Engineer: The target is a DUF4440 domain-containing protein from Flavobacteriaceae: MKQLLFLFLFTLGFLSHAQNQKYQTVEETVNTMLEVISVEIGEEPDWDTYRNLFLPTAQKILLNPKAKNPSNRARSFSVEEFIRYVGPLYGRDGFDEVVTGLTVNEFNGVANAFQSYHAKNLTGTYDKKGINCYQLVWVDGRWWIASTTWAAENEEHKIPEKYLNASK

The starting binder is a nanobody: EVQLVESGGGLVQPGGSLRLSCAASGFTLSDYRMSWVRQAPGKGLEWIGRIGGTGYTKYNPSLQSLVTISRDNSKNTLYLQMNSLRAEDTATYYCARFDDETFTFDYWGQGTTVTVSS

A model of the two together, with the target as the first chain:
Amino acid sequence: MKQLLFLFLFTLGFLSHAQNQKYQTVEETVNTMLEVISVEIGEEPDWDTYRNLFLPTAQKILLNPKAKNPSNRARSFSVEEFIRYVGPLYGRDGFDEVVTGLTVNEFNGVANAFQSYHAKNLTGTYDKKGINCYQLVWVDGRWWIASTTWAAENEEHKIPEKYLNASK
Amino acid sequence: EVQLVESGGGLVQPGGSLRLSCAASGFTLSDYRMSWVRQAPGKGLEWIGRIGGTGYTKYNPSLQSLVTISRDNSKNTLYLQMNSLRAEDTATYYCARFDDETFTFDYWGQGTTVTVSS
Repeated sequence: MKQLLFLFLFTLGFLSHAQNQKYQTVEETVNTMLEVISVEIGEEPDWDTYRNLFLPTAQKILLNPKAKNPSNRARSFSVEEFIRYVGPLYGRDGFDEVVTGLTVNEFNGVANAFQSYHAKNLTGTYDKKGINCYQLVWVDGRWWIASTTWAAENEEHKIPEKYLNASK
Repeated sequence: EVQLVESGGGLVQPGGSLRLSCAASGFTLSDYRMSWVRQAPGKGLEWIGRIGGTGYTKYNPSLQSLVTISRDNSKNTLYLQMNSLRAEDTATYYCARFDDETFTFDYWGQGTTVTVSS
């Protein structure tokens, strides 16, 4: 009885570990976010995979300090609010976002990342470069995104070269 | 001297399975989004699916249940597993590399031919 119960618990632990092999690096975790949202016109992103990248409490914050409305200068979204806001746009116009550089710092289950990107829609009305900034935690055998902030390039602020040399 | 070389094509019976390989040289495979594309005799190109740098895969919905894309980074090799093959799967199969600067495919292999016939 006790030996059979011990073997059963050990087997469950092994199966649980095997199922959680994704998101073993910060790079995999943050780059998967861009791969999931890259879609054709009329296609819906895999929002279930997208949600699974984030802690349930994660916030995404767009920095646009020149926005006329002060409340839009640092616009905050939950993951669900972000999906509702961009989903119709990505479905209407398509979207393709690629990584053009990645810088990662890790310590004992916490991390940050600067991920340079180039993003286009497929109708030719959107073409932006910028940086996604991430905070991450290692919990239950994998990385999770705890928050993102991001900003696009503008005429005064180009992506520094040191953040571009990790592009393929 | 970027090169992509497909292999593993041949004659296979309906309902059979086949694994194609794409050996890459001159670049690190996992740094690029890679696609499989096929061309049936007398037809245009049909996109099968892709694998991104993280290993995230995406498939043509009409083929999704029949194919699996994978790679082995230690061998710098891309794979296409095909199951439950039908006569309409007869085609030349190509692997292609996506160029992040132009958002287009910049290198293609020579192709490997799969014939599904009794």

Every structure and outcome here is a computed prediction, with no experimental confirmation.

Numbering each chain sequentially, is T to Y at position 54, in the binder's CDR2, favourable or unfavourable?

Analyst: Strongly unfavourable, as predicted. Binder T54 sits against target E28, N31 and E35 and hydrogen-bonds to T32 and E35. With tyrosine, no reliable binding pose emerges. Its ring is probably too large for a site that suits a short hydroxyl side chain.

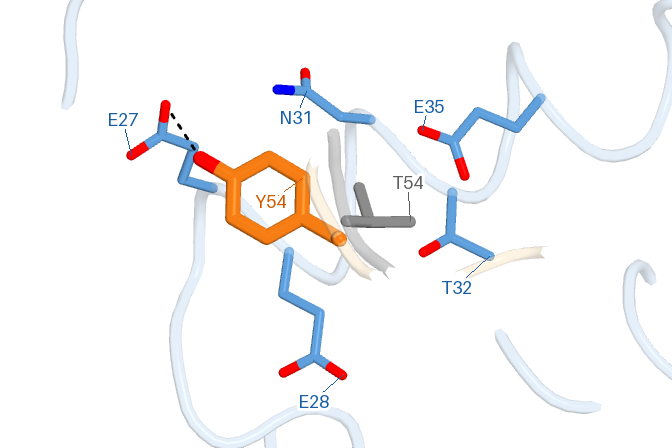
T to Y at position 54 near target E28, N31, T32 and E35, with the old side chain gray, the new one orange and target residues blue. Each close-up shows one of several predicted models, with close polar atoms joined by dashes; the discussion ignores those that don't recur across predictions.

Engineer: Would Y to I at position 56 in CDR2, with F to T at position 103 in CDR3, be preferred over the incumbent?

Analyst: No, the incumbent is predicted to bind far better. Binder Y56 lies against target E35 and V36 and hydrogen-bonds to D46, while binder F103 covers target D96, V98, H118 and K120. The variant cannot be placed with confidence. Lost aromatic surface may explain that, but this round cannot separate the edits.

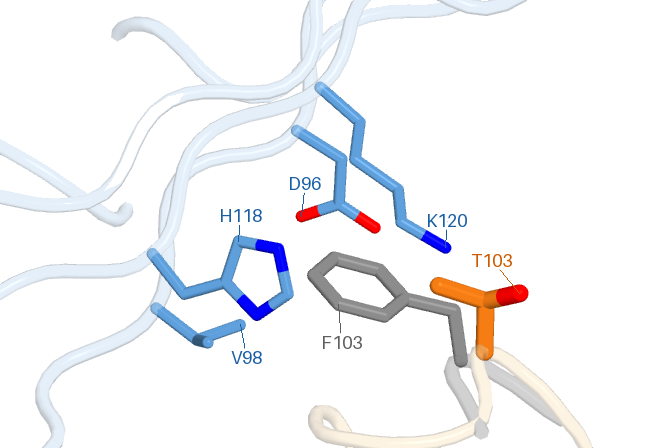
F to T at position 103, overlaid on the earlier pose beside target D96, V98, H118 and K120.

Engineer: For N in place of R at position 50 in CDR2, which way does binding move?

Analyst: Sharply downward in the prediction. Binder R50 hydrogen-bonds to the backbone of target S38. Asparagine, probably too short to reach it, leaves the pose uncertain.

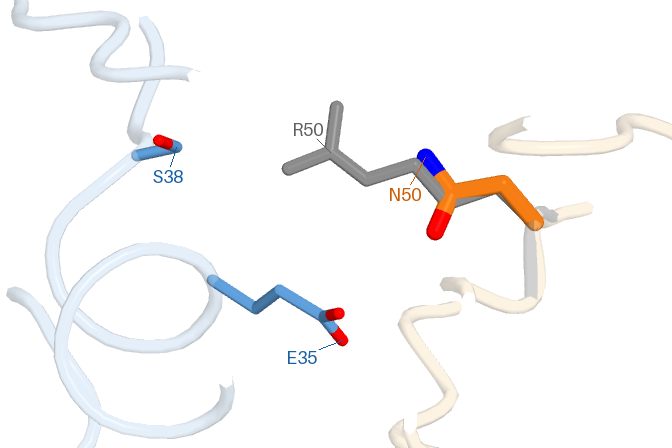
R to N at position 50, overlaid on the earlier pose near target E35 and S38.

Engineer: Is G to P at position 53 in CDR2 favourable or unfavourable?

Analyst: Favourable for predicted binding, and it becomes the incumbent. Glycine's backbone hydrogen bond to target E35 disappears, and proline only grazes that residue. The contacts do not explain the gain; proline may stiffen the loop in a useful shape.

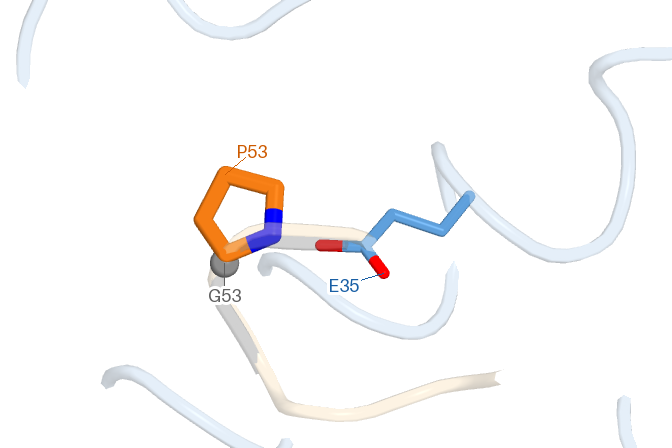
G to P at position 53 beside target E35.

Engineer: Would F to D at position 103 be preferred?

Analyst: No, the incumbent is expected to bind far better. Aspartate gives no dependable pose. It removes the ring resting on target D96, V98, H118 and K120, and its negative charge may repel D96.

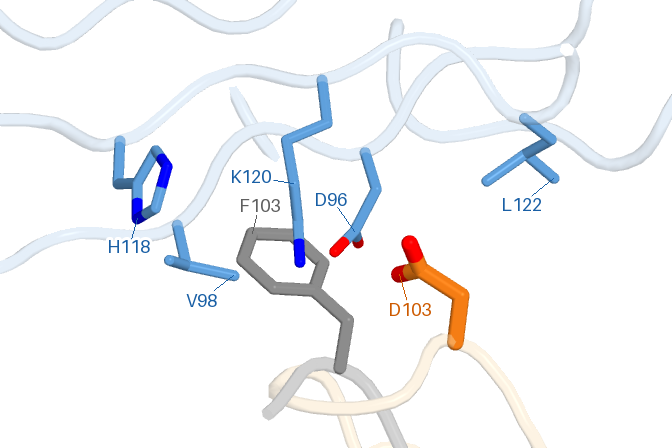
F to D at position 103 among target D96, V98, H118 and K120.

Engineer: Which way does binding move with E to T at position 101 in CDR3?

Analyst: Upward: predicted binding improves, and the edit is kept alongside P53. Neither side chain contacts the target consistently, and binder D31 loses its packing against target K168, so contacts offer no explanation. Shedding a negative charge may help against this acidic surface.

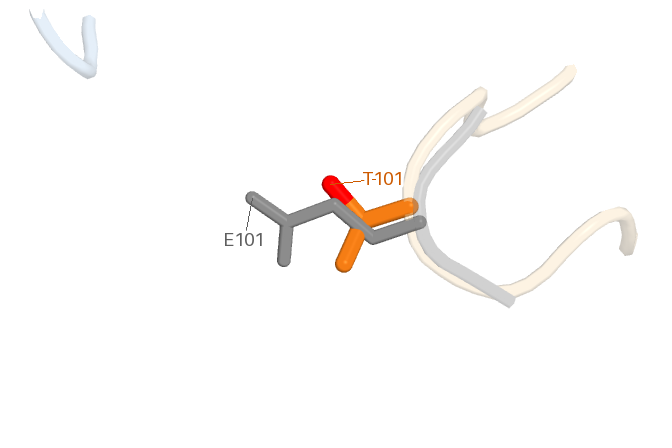
E to T at position 101, with no target residue near enough to draw.

Engineer: Are G to K at position 52 and K to N at position 58, both in CDR2, favourable together?

Analyst: No, they are predicted to be highly unfavourable, with no trustworthy pose. Binder G52 brushes target E35, and binder K58 forms a salt bridge with target E43. Lysine may crowd the first site while asparagine gives up the charge pair at the second. Either could be responsible.

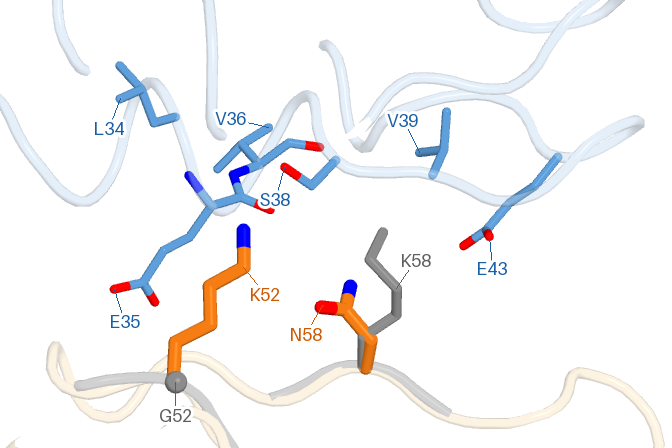
G to K at position 52 and K to N at position 58, overlaid on the earlier pose near target E35, S38 and E43.

Engineer: Would K to R at position 58 be preferred over the incumbent?

Analyst: No; neither is predicted to bind better, so lysine stays. Arginine preserves the salt bridge to target E43 and adds a hydrogen bond to the backbone of E44, without an evident benefit.

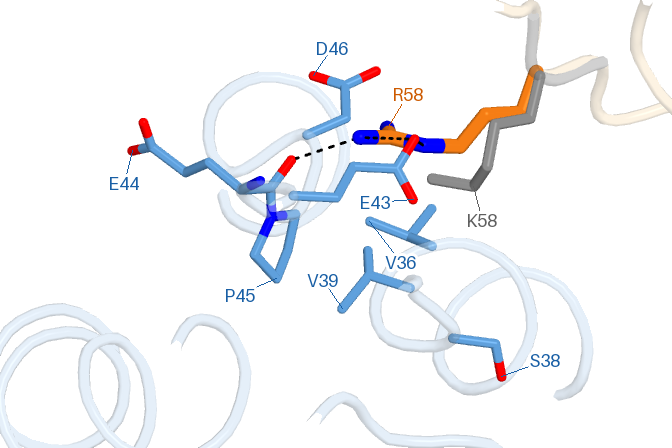
K to R at position 58 near target E43, E44 and D46.

Engineer: Does D to W at position 31 in CDR1 move binding in either direction?

Analyst: Predicted binding stays about level, and the edit is dropped. Binder D31 only skims target K168, and tryptophan finds no lasting contact. A large ring seems to add little without a surface to rest on.

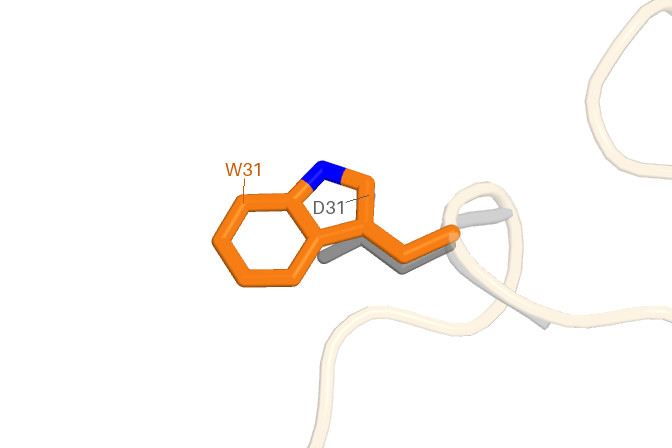
D to W at position 31, with no target residue within drawing range.

Engineer: Is R to F at position 50 favourable or unfavourable?

Analyst: Very unfavourable in the prediction. Phenylalanine cannot make arginine's hydrogen bond to the target S38 backbone and has only glancing contact with E35 and S38. Binder R33 gains a hydrogen bond to target S38, and binder Y56 reaches target T49, but these apparently do not compensate.

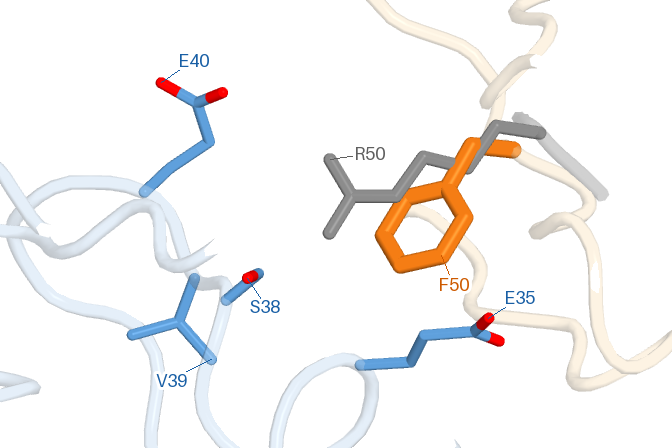
R to F at position 50 near target E35, S38 and V39.

Engineer: Would P to S at position 53 be preferred?

Analyst: No, the incumbent is modelled as binding better. Serine hydrogen-bonds to target E35 through both backbone and side chain, where proline hardly touches it. Glycine and serine both bond more yet fare worse, suggesting that loop rigidity matters more here.

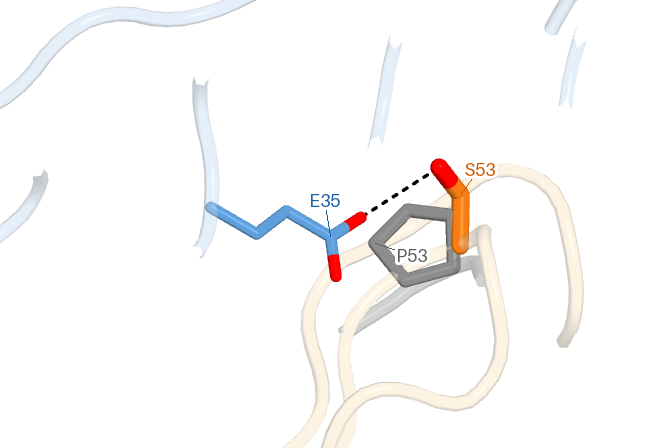
P to S at position 53 beside target E35.

Engineer: For R to P at position 50, what is the direction of any change?

Analyst: Steeply downward for predicted binding, with no credible pose. Proline cannot donate the hydrogen bond to the target S38 backbone and may also distort the binder's own strand.

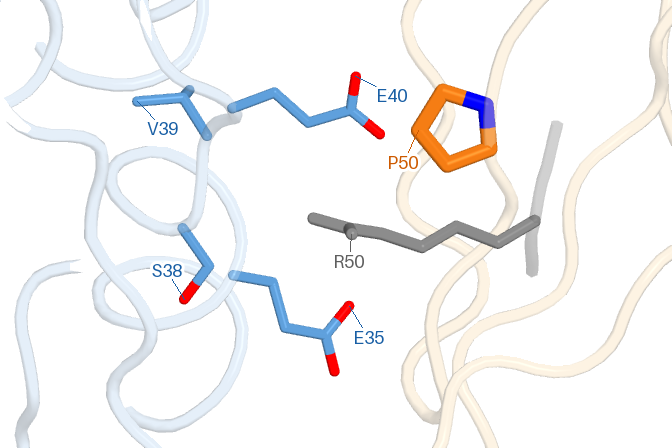
R to P at position 50 near target E35, S38 and V39.

Engineer: Is K to R at position 58, with D to G at position 99 in CDR3, favourable or unfavourable?

Analyst: Favourable for computed binding, and both edits join the incumbent. Binder R58 keeps the salt bridge to target E43, lies against E43 and D46, and hydrogen-bonds to the E44 backbone. Binder R50 gains its own salt bridge to target E43, while binder P53 and Y56 settle against target E35 and T49, respectively.

Position 99 has no stable target contact before or after. Yet R58 alone looks neutral on the same background, so G99 appears to contribute, by itself or jointly with it. Less negative charge or a change in CDR3 shape could be the reason.

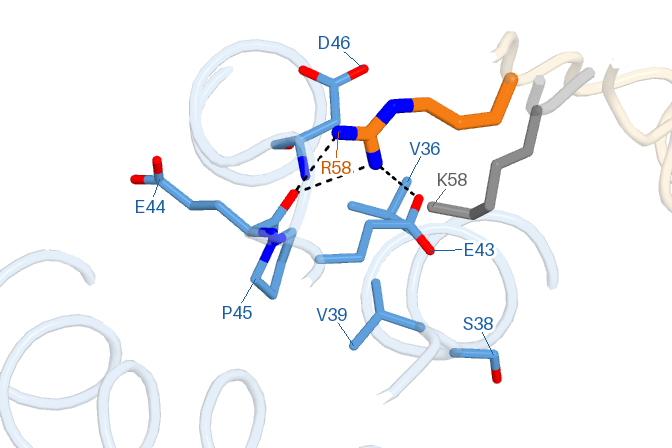
K to R at position 58 beside target E43, E44 and D46.

Engineer: Would R to L at position 50 be preferred?

Analyst: No, the incumbent's predicted binding is far better. Leucine loses the links to target S38 and E43, and the binder shifts. Binder R58 now bonds to the target S38 backbone, and binder F103 meets target S38 and V39. However, R58 loses its packing on target E43 and its bond to E44, and binder P53 loses its packing on target E35. R50 seems to help hold the binder in position.

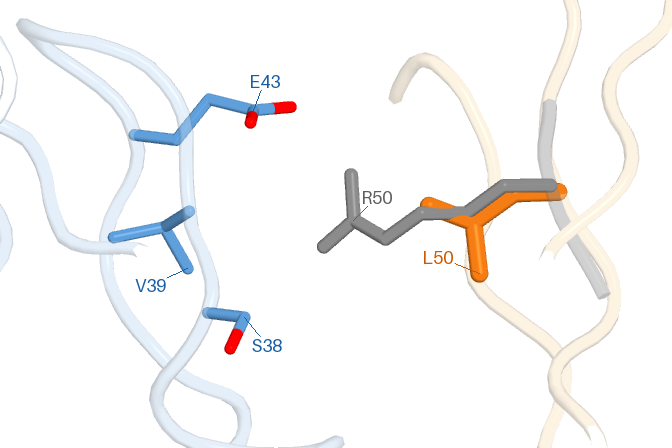
R to L at position 50 near target S38, V39 and E43.

Engineer: Which way does binding go with P to N at position 53 and Y to N at position 56?

Analyst: Downward: modelled binding deteriorates greatly, and the pose is unresolved. The edits remove the proline against target E35 and the tyrosine that spans target E35, V36 and T49 and bonds to D46. Asparagine probably replaces neither rigidity nor broad packing, though the blame cannot be divided.

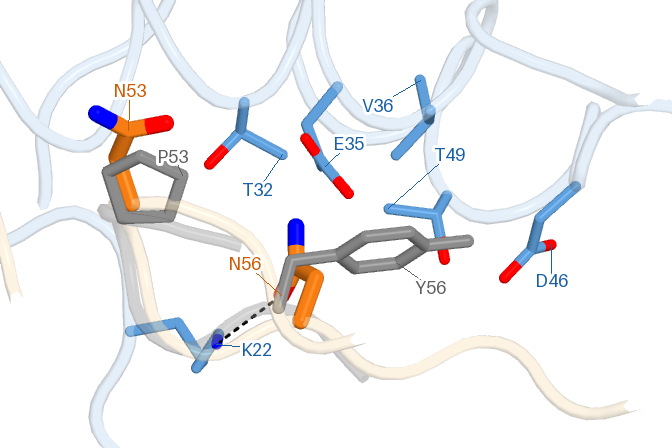
P to N at position 53 and Y to N at position 56 near target E35, V36, D46 and T49.

Engineer: Is R to H at position 33 in CDR1 favourable or unfavourable?

Analyst: Strongly unfavourable by prediction, without a convincing pose. Binder R33 forms a salt bridge with target D96, which histidine, shorter and mostly uncharged, is unlikely to maintain.

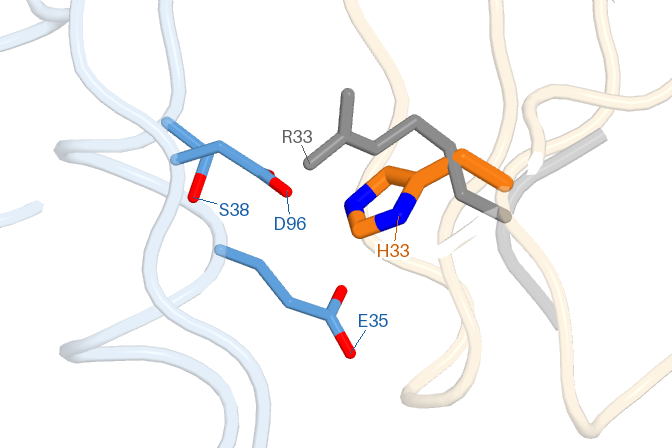
R to H at position 33 near target E35, S38 and D96.

Engineer: Which design is best overall?

Analyst: The one carrying G to P at position 53, K to R at position 58, D to G at position 99 and E to T at position 101. Its interface is modelled with confidence, and it is predicted to bind far better than the start: EVQLVESGGGLVQPGGSLRLSCAASGFTLSDYRMSWVRQAPGKGLEWIGRIGPTGYTRYNPSLQSLVTISRDNSKNTLYLQMNSLRAEDTATYYCARFGDTTFTFDYWGQGTTVTVSS

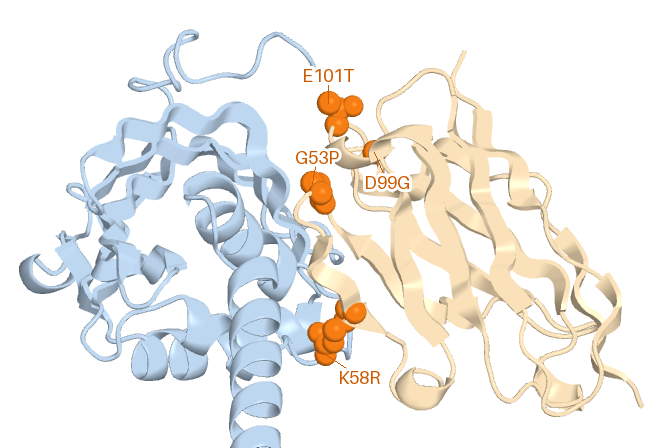
The final complex, with the target pale blue, the binder pale orange and side chains that differ from the start as orange spheres.

Engineer: What does this target want from a binder?

Analyst: The predictions favour long, positive side chains facing its acidic surface: binder R33 at target D96, binder R50 at target S38 and E43, and binder R58 at target E43, where lysine also serves in earlier designs. They favour a compact hydroxyl residue at binder position 54 and a rigid proline at 53, against the target helix carrying E35. Aromatic binder residues Y56 and F103 supply broad packing, although Y56 is changed only alongside other edits.

They also favour removing acidic side chains at binder positions 99 and 101, the former tested only with R58. That need not extend to binder D100, which pairs with target K168 in the best design. They argue against replacing binder R33 or R50, putting a bulky ring at 54 or an acid at 103, and assuming that an extra hydrogen bond makes a better design.